Reading an antibody's interface with UPF0250 protein BJN45_02125

A lysine near the end of the target's chain meets both chains of an antibody Fv, pairing its charge with a glutamate while a phenylalanine and a leucine rest against it. The target is the bacterial UPF0250 protein BJN45_02125. Every structure and outcome here is a computed prediction, not a laboratory measurement.

The target's sequence is: MASYKDTLLEFPCDFPLKIMGKAHDELAQVVLTIVTRHAPDFDGASMEMRASSGGNYLSLTCTVVATSKPQLDALYTDLTAHPLVKVVL

The starting antibody is: VH: QVQLVQSGAEVKKPGASVKVSCKASGYTFTRSFINWVRQAPGQGLEWMGEIYAEYGVPYYDEKFQGRVTMTRDTSISTAYMELSRLRSDDTAVYYCARDDFDDGDGLDYWGQGTTVTVSS VL: DIQMTQSPSFLSASVGDRVTITCRASQSISSNLAWYQQKPEKAPKRLIYKAKNLDSGVPSRFSGSGSGTEFTLTISSLQPEDFATYYCQQDLTLVQTFGQGTKLEIK

The two are predicted to dock like this:
């Protein structure tokens, strides 16, 4: 279930997206491309990246300015559709 | 030590549903994905889907979309896989396997398997 | 989905032989490849993860190599307990896929 569906949001707001996937050179670029399509003002340099202790997983945090629930719905849909993305929180 | 213990064998009629359990111990259950893999008699391994144990977020292979439901109960460290509208070609051994964030690197520990037989 | 193709499907060998099983991915998976051994009526047991790292307790006669699309599992000196079916598996993508298996039989 999408985490934002269970909260009351007032727009615009800073919304932290957390994306997890297996380690892959292109994961960060894929996520950045999708996020900037839906949030064009997102600064890619602000994306946080953490590897799991074994180096097999990457966790990416993108704090976007969310402007509407339809925007977040579209963003989650595109992220979860990508083969490199395991979970969007 | 890490252990995954599955529920016992099931015999079902076509059209019925089956729910297989997988109880985990020896590690932090919520910091893992539980994967479900099946194997029809004489055939290879077929990945069905996975569930993120902490938030209960599942993902299913397209082949099973609409027929499979993966859930978990974190209070008893147990994952479940339910397959509905069973057909004879769903006869298989069903395995759970963990993919741990901290210690693992893919499917390192597997349950013993649960045989599901679907026959008229 | 990423297809995983193993060769050979069947392999007959003697104790002491050097055995090589290959696995090809339909597109690059970097090193996100695992090898499993399965004996009759038993769950699969992982031997190798990230293409070349041996799991704890796996004998050193097992080794893995490769990256990208081509991978190998090698058994340097076959032992009686190594007669089993071997599977490769990619776990790069959300949908994970297994090779069709290689059955290793005693000659």
């Amino acid at each position: 279930m999408a985490s934002y569906k269970d909260t009351l949001l007032e727009f615009p707001c800073d919304f932290p997206l957390k994306i997890m996937g297996k380690a892959h050179d292109e994961l960060a670029q894929v996520v950045l491309t999708i996020v900037t399509r839906h949030a064009p003002d997102f600064d890619g340099a602000s994306m946080e990246m953490r590897a799991s202790s074994g180096g097999n997983y990457l966790s990416l945090t993108c704090t976007v300015v969310a402007t509407s629930k339809p925007q977040l719905d579209a963003l989650y849909t595109d992220l979860t559709a990508h083969p490199l993305v395991k979970v969007v929180l | 030590q890490v252990q995954l213990v599955q529920s016992g064998a099931e015999v079902k009629k076509p059209g019925a549903s089956v729910k297989v359990s997988c109880k985990a111990s020896g590690y932090t259950f919520t910091r893992s994905f539980i994967n479900w893999v099946r194997q029809a008699p004489g055939q290879g391994l077929e990945w069905m889907g996975e569930i993120y144990a902490e938030y209960g977020v599942p993902y299913y292979d397209e082949k099973f979309q609409g027929r499979v439901t993966m859930t978990r109960d974190t209070s008893i460290s147990t994952a479940y896989m339910e397959l509905s509208r069973l057909r004879s070609d769903d006869t298989a051994v069903y395995y759970c396997a963990r993919d741990d964030f901290d210690d693992g690197d893919g499917l390192d520990y597997w349950g013993q398997g649960t045989t599901v037989t679907v026959s008229s | 989905d990423i297809q995983m193709t193993q060769s050979p499907s069947f392999l007959s060998a003697s104790v002491g032989d050097r055995v090589t099983i290959t696995c090809r991915a339909s597109q690059s998976i970097s090193s996100n490849l695992a090898w499993y051994q399965q004996k009759p009526e038993k769950a699969p047991k992982r031997l190798i993860y990230k293409a070349k790292n041996l799991d704890s307790g796996v004998p050193s006669r097992f080794s893995g190599s490769g990256s990208g699309t081509e991978f190998t599992l090698t058994i340097s000196s076959l032992q009686p307990e190594d007669f089993a079916t071997y599977y490769c598996q990619q776990d790069l993508t959300l949908v994970q896929t297994f090779g069709q298996g290689t059955k290793l039989e005693i000659k």

Numbering runs sequentially along each chain. Antibody residues are marked heavy or light, and all others belong to the target. That lysine is Lys86, and a second, Lys22, pairs with heavy Asp99 and light Asp91. Each trial makes one mutation in the incumbent, the best design so far.

Which way does heavy G106F move predicted binding? It moves downward. Heavy Gly106, in CDR-H3, only grazes Lys22, and with phenylalanine the complex cannot be placed reliably. The loop may lack room for a ring, or may need glycine's flexibility.

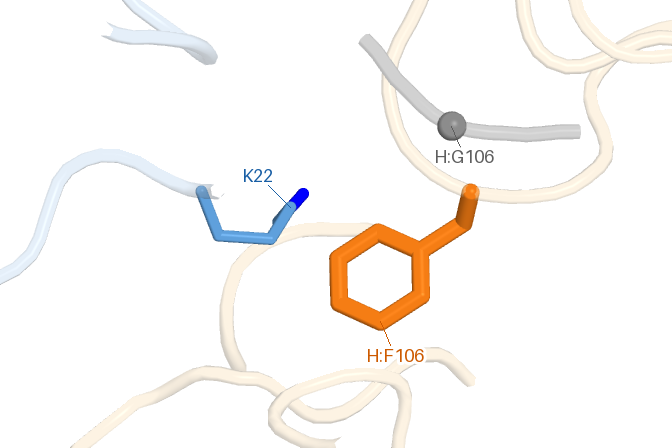
Heavy G106F is shown near Lys22, with the old residue gray, the new one orange and the target blue. The close-ups each come from a single predicted structure, whose polar contacts are dashed; the text counts only contacts that most of the models share.

With heavy F33Y, would the antibody be expected to hold the target more firmly? No, less firmly. Heavy Phe33, in CDR-H1, lies against Tyr57, Lys86 and Val87, whereas the tyrosine variant has no dependable structure. The added hydroxyl may be buried without a hydrogen-bonding partner.

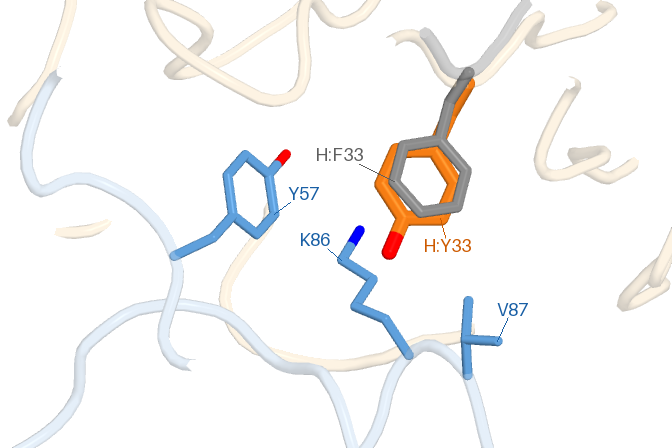
Heavy F33Y appears with Tyr57, Lys86 and Val87.

Compared with the incumbent, does light K50L improve predicted binding? No, the two are on a par. In CDR-L2, light Lys50 skims Gly55 and Asn56, and leucine settles against both. CDR-H3 gains hydrogen bonds to Ser52, Ser53 and Gly54, but heavy Phe33 leaves Tyr57 and CDR-L3 loses its hold on Pro83. The gains and losses may cancel, and the lysine stays.

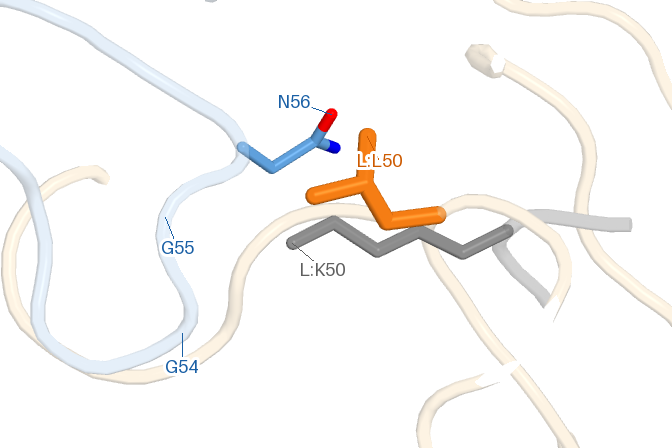
Light K50L appears with Gly54, Gly55 and Asn56.

Is modelled binding weaker or stronger with light L92D? It is weaker. Light Leu92, in CDR-L3, nestles against His24 and Leu84, while aspartate leaves the docking uncertain. A short, charged side chain probably covers this patch poorly.

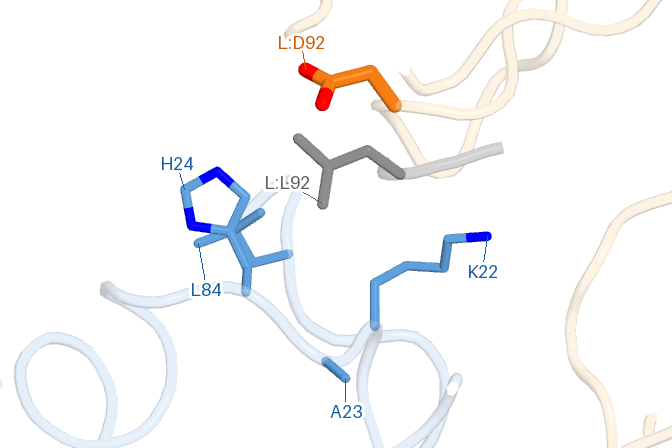
Light L92D appears with Lys22, His24 and Leu84.

Does heavy G106D weaken predicted binding? Yes, it does. An acid might seem suited to Lys22, which the glycine brushes, yet no trustworthy complex emerges. Since phenylalanine also fares worse, tight space or backbone shape seems a likelier cause than charge.

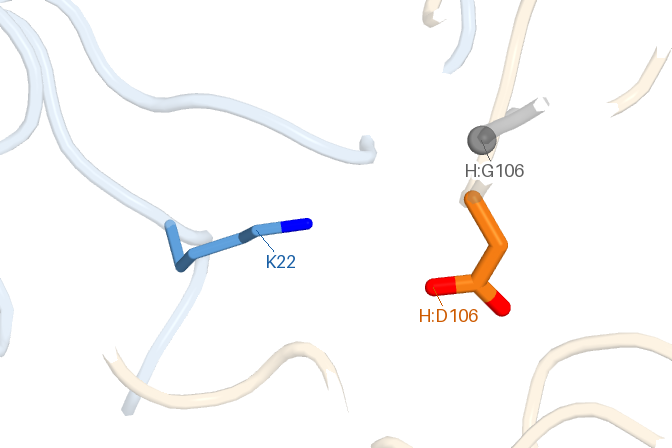
Heavy G106D appears with Lys22.

In which direction does light K50R shift computed binding? Binding deteriorates. The lysine's faint contact with Gly55 and Asn56 gives way to an unresolved interface. Arginine keeps the charge and leucine is tolerated without it, so arginine's longer, broader shape may be the difficulty.

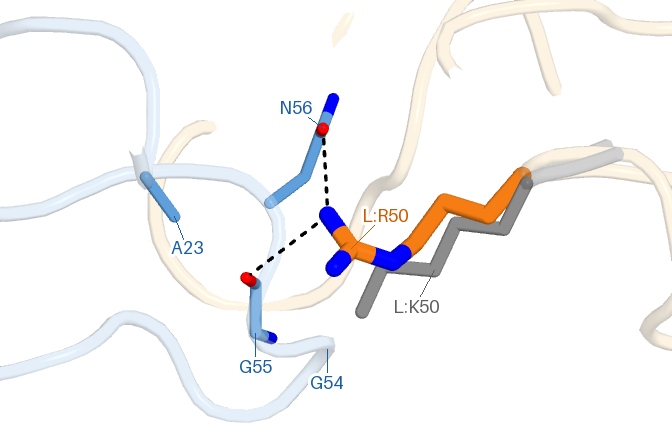
Light K50R appears with Ala23, Gly55 and Asn56.

Would light L92M give a firmer predicted grip? No, a looser one. Methionine is hydrophobic too, but no reliable arrangement replaces leucine's fit against His24 and Leu84. This suggests that the branched shape matters as well as greasiness.

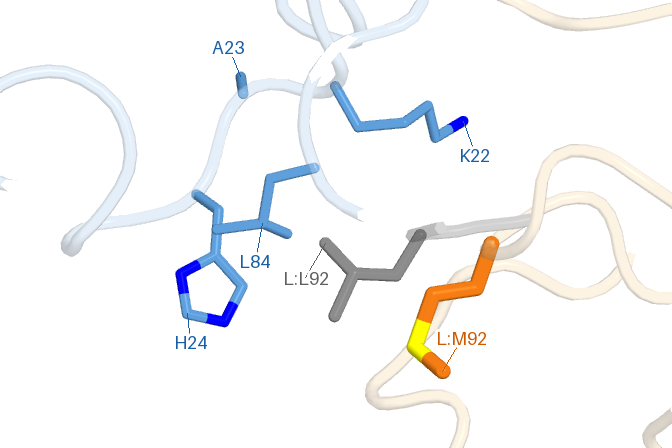
Light L92M appears with Lys22, His24 and Leu84.

Next to the incumbent, is the light N32D variant predicted to bind better? No, binding declines. Light Asn32, in CDR-L1, has no lasting contact with the target, and the variant cannot be positioned with confidence. The contacts leave this result unexplained.

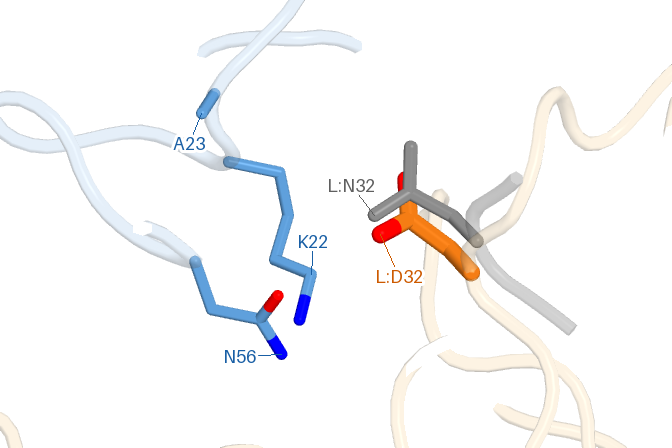
Light N32D appears with Lys22, Ala23 and Asn56.

Weaker or stronger: what is predicted for light L92Q? Weaker. With polar glutamine replacing the leucine against His24 and Leu84, the binding geometry becomes doubtful. Acidic, flexible hydrophobic and neutral polar replacements all fall short, pointing to a preference for leucine's shape and nonpolar surface together.

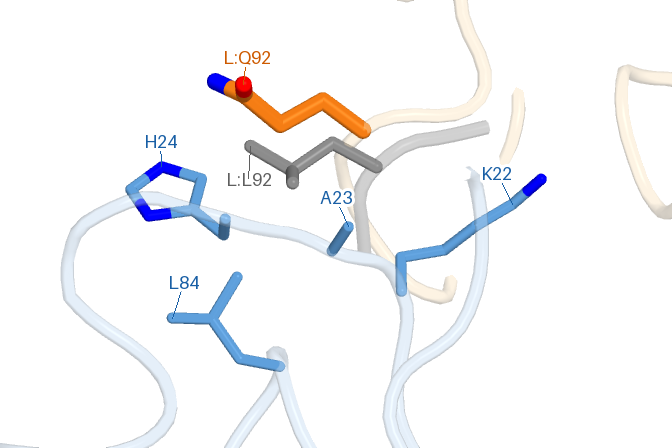
Light L92Q appears with Lys22, His24 and Leu84.

Does light L94G make the antibody a weaker binder in the prediction? No, a far stronger one, and this variant becomes the incumbent. Light Leu94, in CDR-L3, forms a backbone-to-backbone hydrogen bond with Pro83 and leans on Lys86. Glycine keeps the bond and gives up the packing. Removing the side chain may relieve crowding around Lys86 or let the loop bend more comfortably, so a contact is not necessarily a benefit.

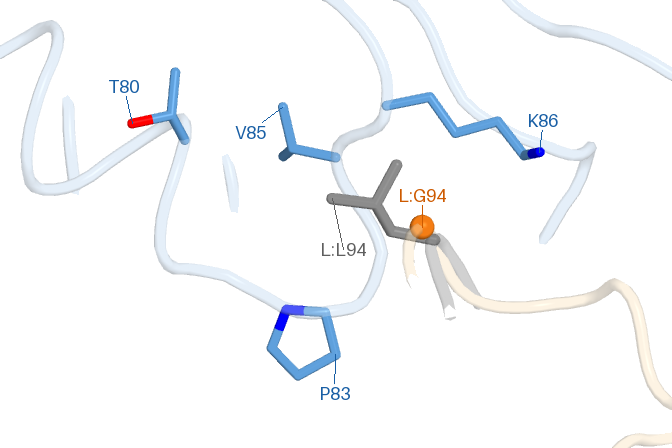
Light L94G appears with Pro83, Val85 and Lys86.

Which way does predicted binding go with heavy F101Y? It improves, and the mutation is kept alongside light L94G. In the incumbent's CDR-H3, heavy Phe101 rests on Met20, Ser52 and Tyr57, with a backbone hydrogen bond to Ser52. Tyrosine preserves all of this. Its hydroxyl may suit the partly polar surroundings, but no new contact accounts for the gain.

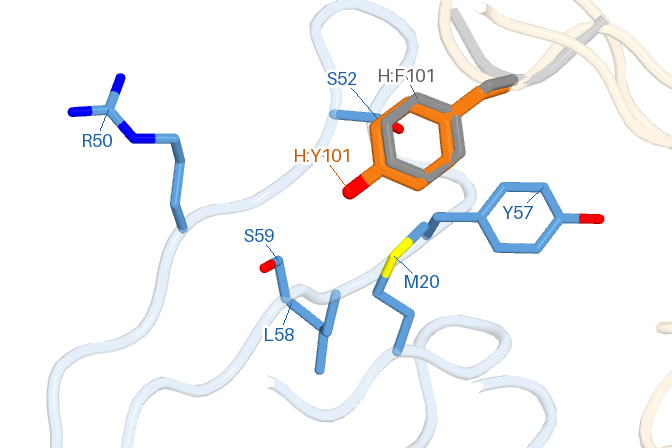
Heavy F101Y appears with Met20, Ser52 and Tyr57.

Given heavy D105L, would the modelled antibody hold on more firmly? Yes, more firmly, and this mutation is also carried forward. In the incumbent, heavy Asp105 of CDR-H3 forms a salt bridge with Lys22 and presses against Asn56, whereas leucine merely brushes Asn56. The neighbouring backbone changes partners: heavy Gly104 moves its hydrogen bond from Asn56 to Lys22, heavy Asp103 gains one to Asn56, and heavy Tyr101 loses its bond to Ser52. This rearrangement, perhaps helped by less repulsion within an acidic loop, may outweigh the lost salt bridge.

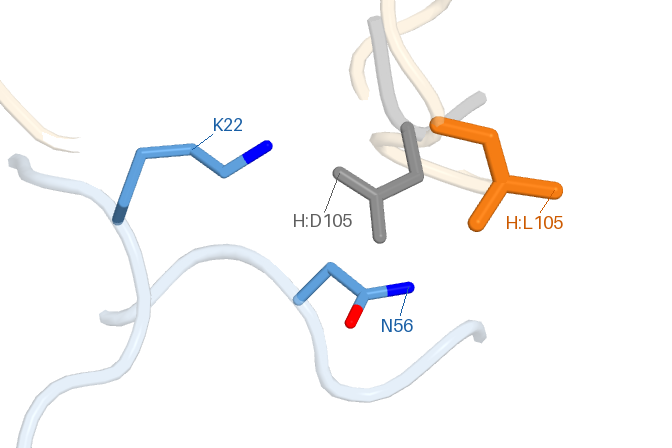
Heavy D105L appears with Lys22 and Asn56.

Set against the incumbent, does light G94L improve computed binding? No, binding declines, so glycine stays. Both residues bond to the backbone of Pro83, but as leucine regains its contact with Lys86, heavy Tyr59 loses its own. The two side chains plausibly compete for space, which fits the earlier idea of crowding.

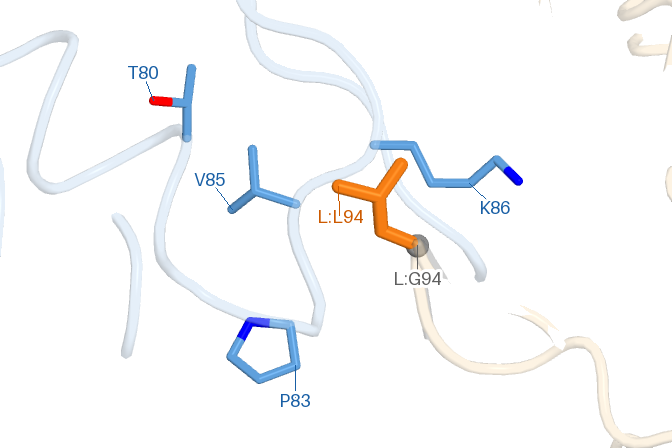
Light G94L appears with Pro83, Val85 and Lys86.

Is the antibody with heavy D103T expected to bind more weakly or more strongly? Neither, and the incumbent stands. Aspartate and threonine make the same backbone hydrogen bond from CDR-H3 to Asn56, which may be why the swap matters little.

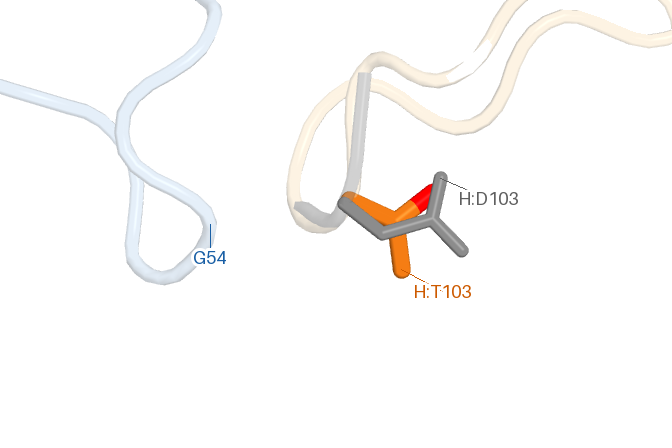
Heavy D103T appears with Gly54.

Does light I29V weaken modelled binding? No, it is essentially unchanged, and isoleucine remains. Neither residue at this CDR-L1 position keeps in touch with the target, and the slightly smaller side chain probably leaves the loop much as it is.

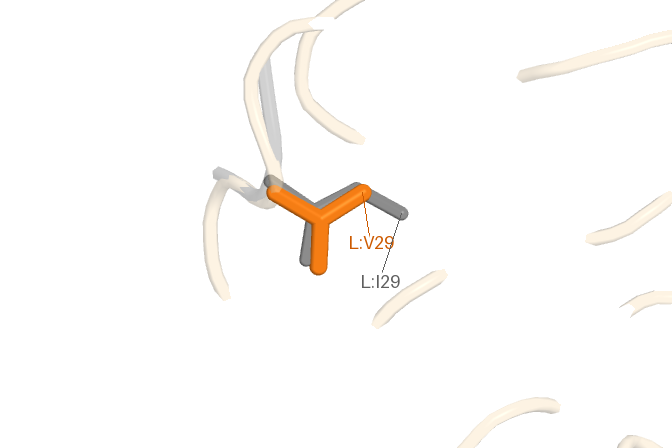
Light I29V appears with no target residue near enough to draw.

In which direction does heavy V57W take predicted binding? Downward, so valine is retained. Heavy Val57, in CDR-H2, sits against Val87. Tryptophan also reaches Ala2, Tyr76, Thr80 and Val88, and hydrogen-bonds to the backbone of Lys86. These extra contacts do not explain the decline, though fitting such a large ring may carry a cost in strain.

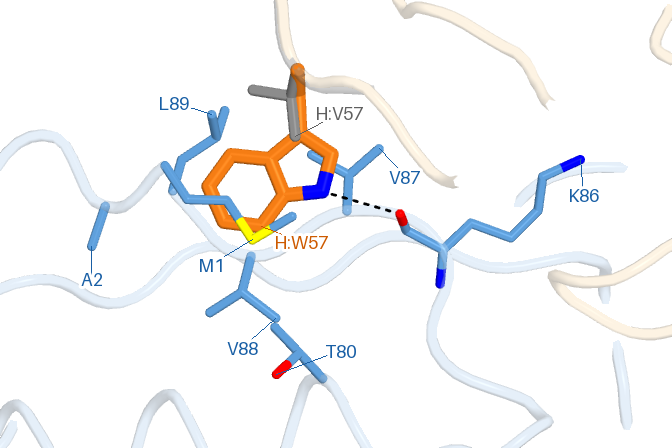
Heavy V57W appears with Ala2, Thr80, Lys86, Val87 and Val88.

The best design overall combines light L94G with heavy F101Y/D105L. It is predicted to bind far better than the start, and its interface is modelled with confidence.

Its sequence is: VH: QVQLVQSGAEVKKPGASVKVSCKASGYTFTRSFINWVRQAPGQGLEWMGEIYAEYGVPYYDEKFQGRVTMTRDTSISTAYMELSRLRSDDTAVYYCARDDYDDGLGLDYWGQGTTVTVSS VL: DIQMTQSPSFLSASVGDRVTITCRASQSISSNLAWYQQKPEKAPKRLIYKAKNLDSGVPSRFSGSGSGTEFTLTISSLQPEDFATYYCQQDLTGVQTFGQGTKLEIK

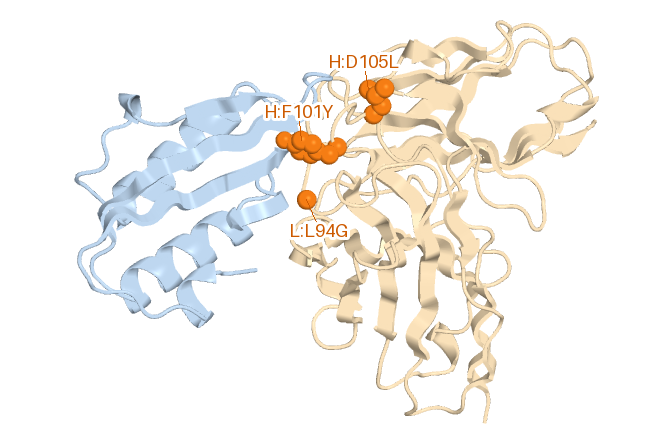
The whole complex shows the target in pale blue, the antibody in pale orange and the mutated side chains as orange spheres.

What, then, does this target want from a binder? The predictions favor an acidic partner for each of the two lysines, heavy Glu50 for Lys86 and light Asp91 for Lys22. They favor aromatic cover over the strands, with heavy Phe33 on Tyr57, Lys86 and Val87, and heavy Tyr101 on Met20 and Tyr57. Heavy Tyr52, heavy Tyr55 and heavy Tyr59 extend that cover, although they and the two acids are never varied here.

At the target's loops, the predictions favor light Leu92 against His24 and Leu84, light Gly94 bonding to Pro83, and a CDR-H3 that carries heavy Leu105 and uses its backbone to hold Ser53, Gly54 and Asn56. Heavy Gly106 and heavy Val57 are best left small. The changes to avoid are a hydroxyl on heavy Phe33, arginine at light position 50, aspartate at light position 32, any of the tested substitutes for light Leu92, and leucine at light position 94, even though it adds a contact with Lys86.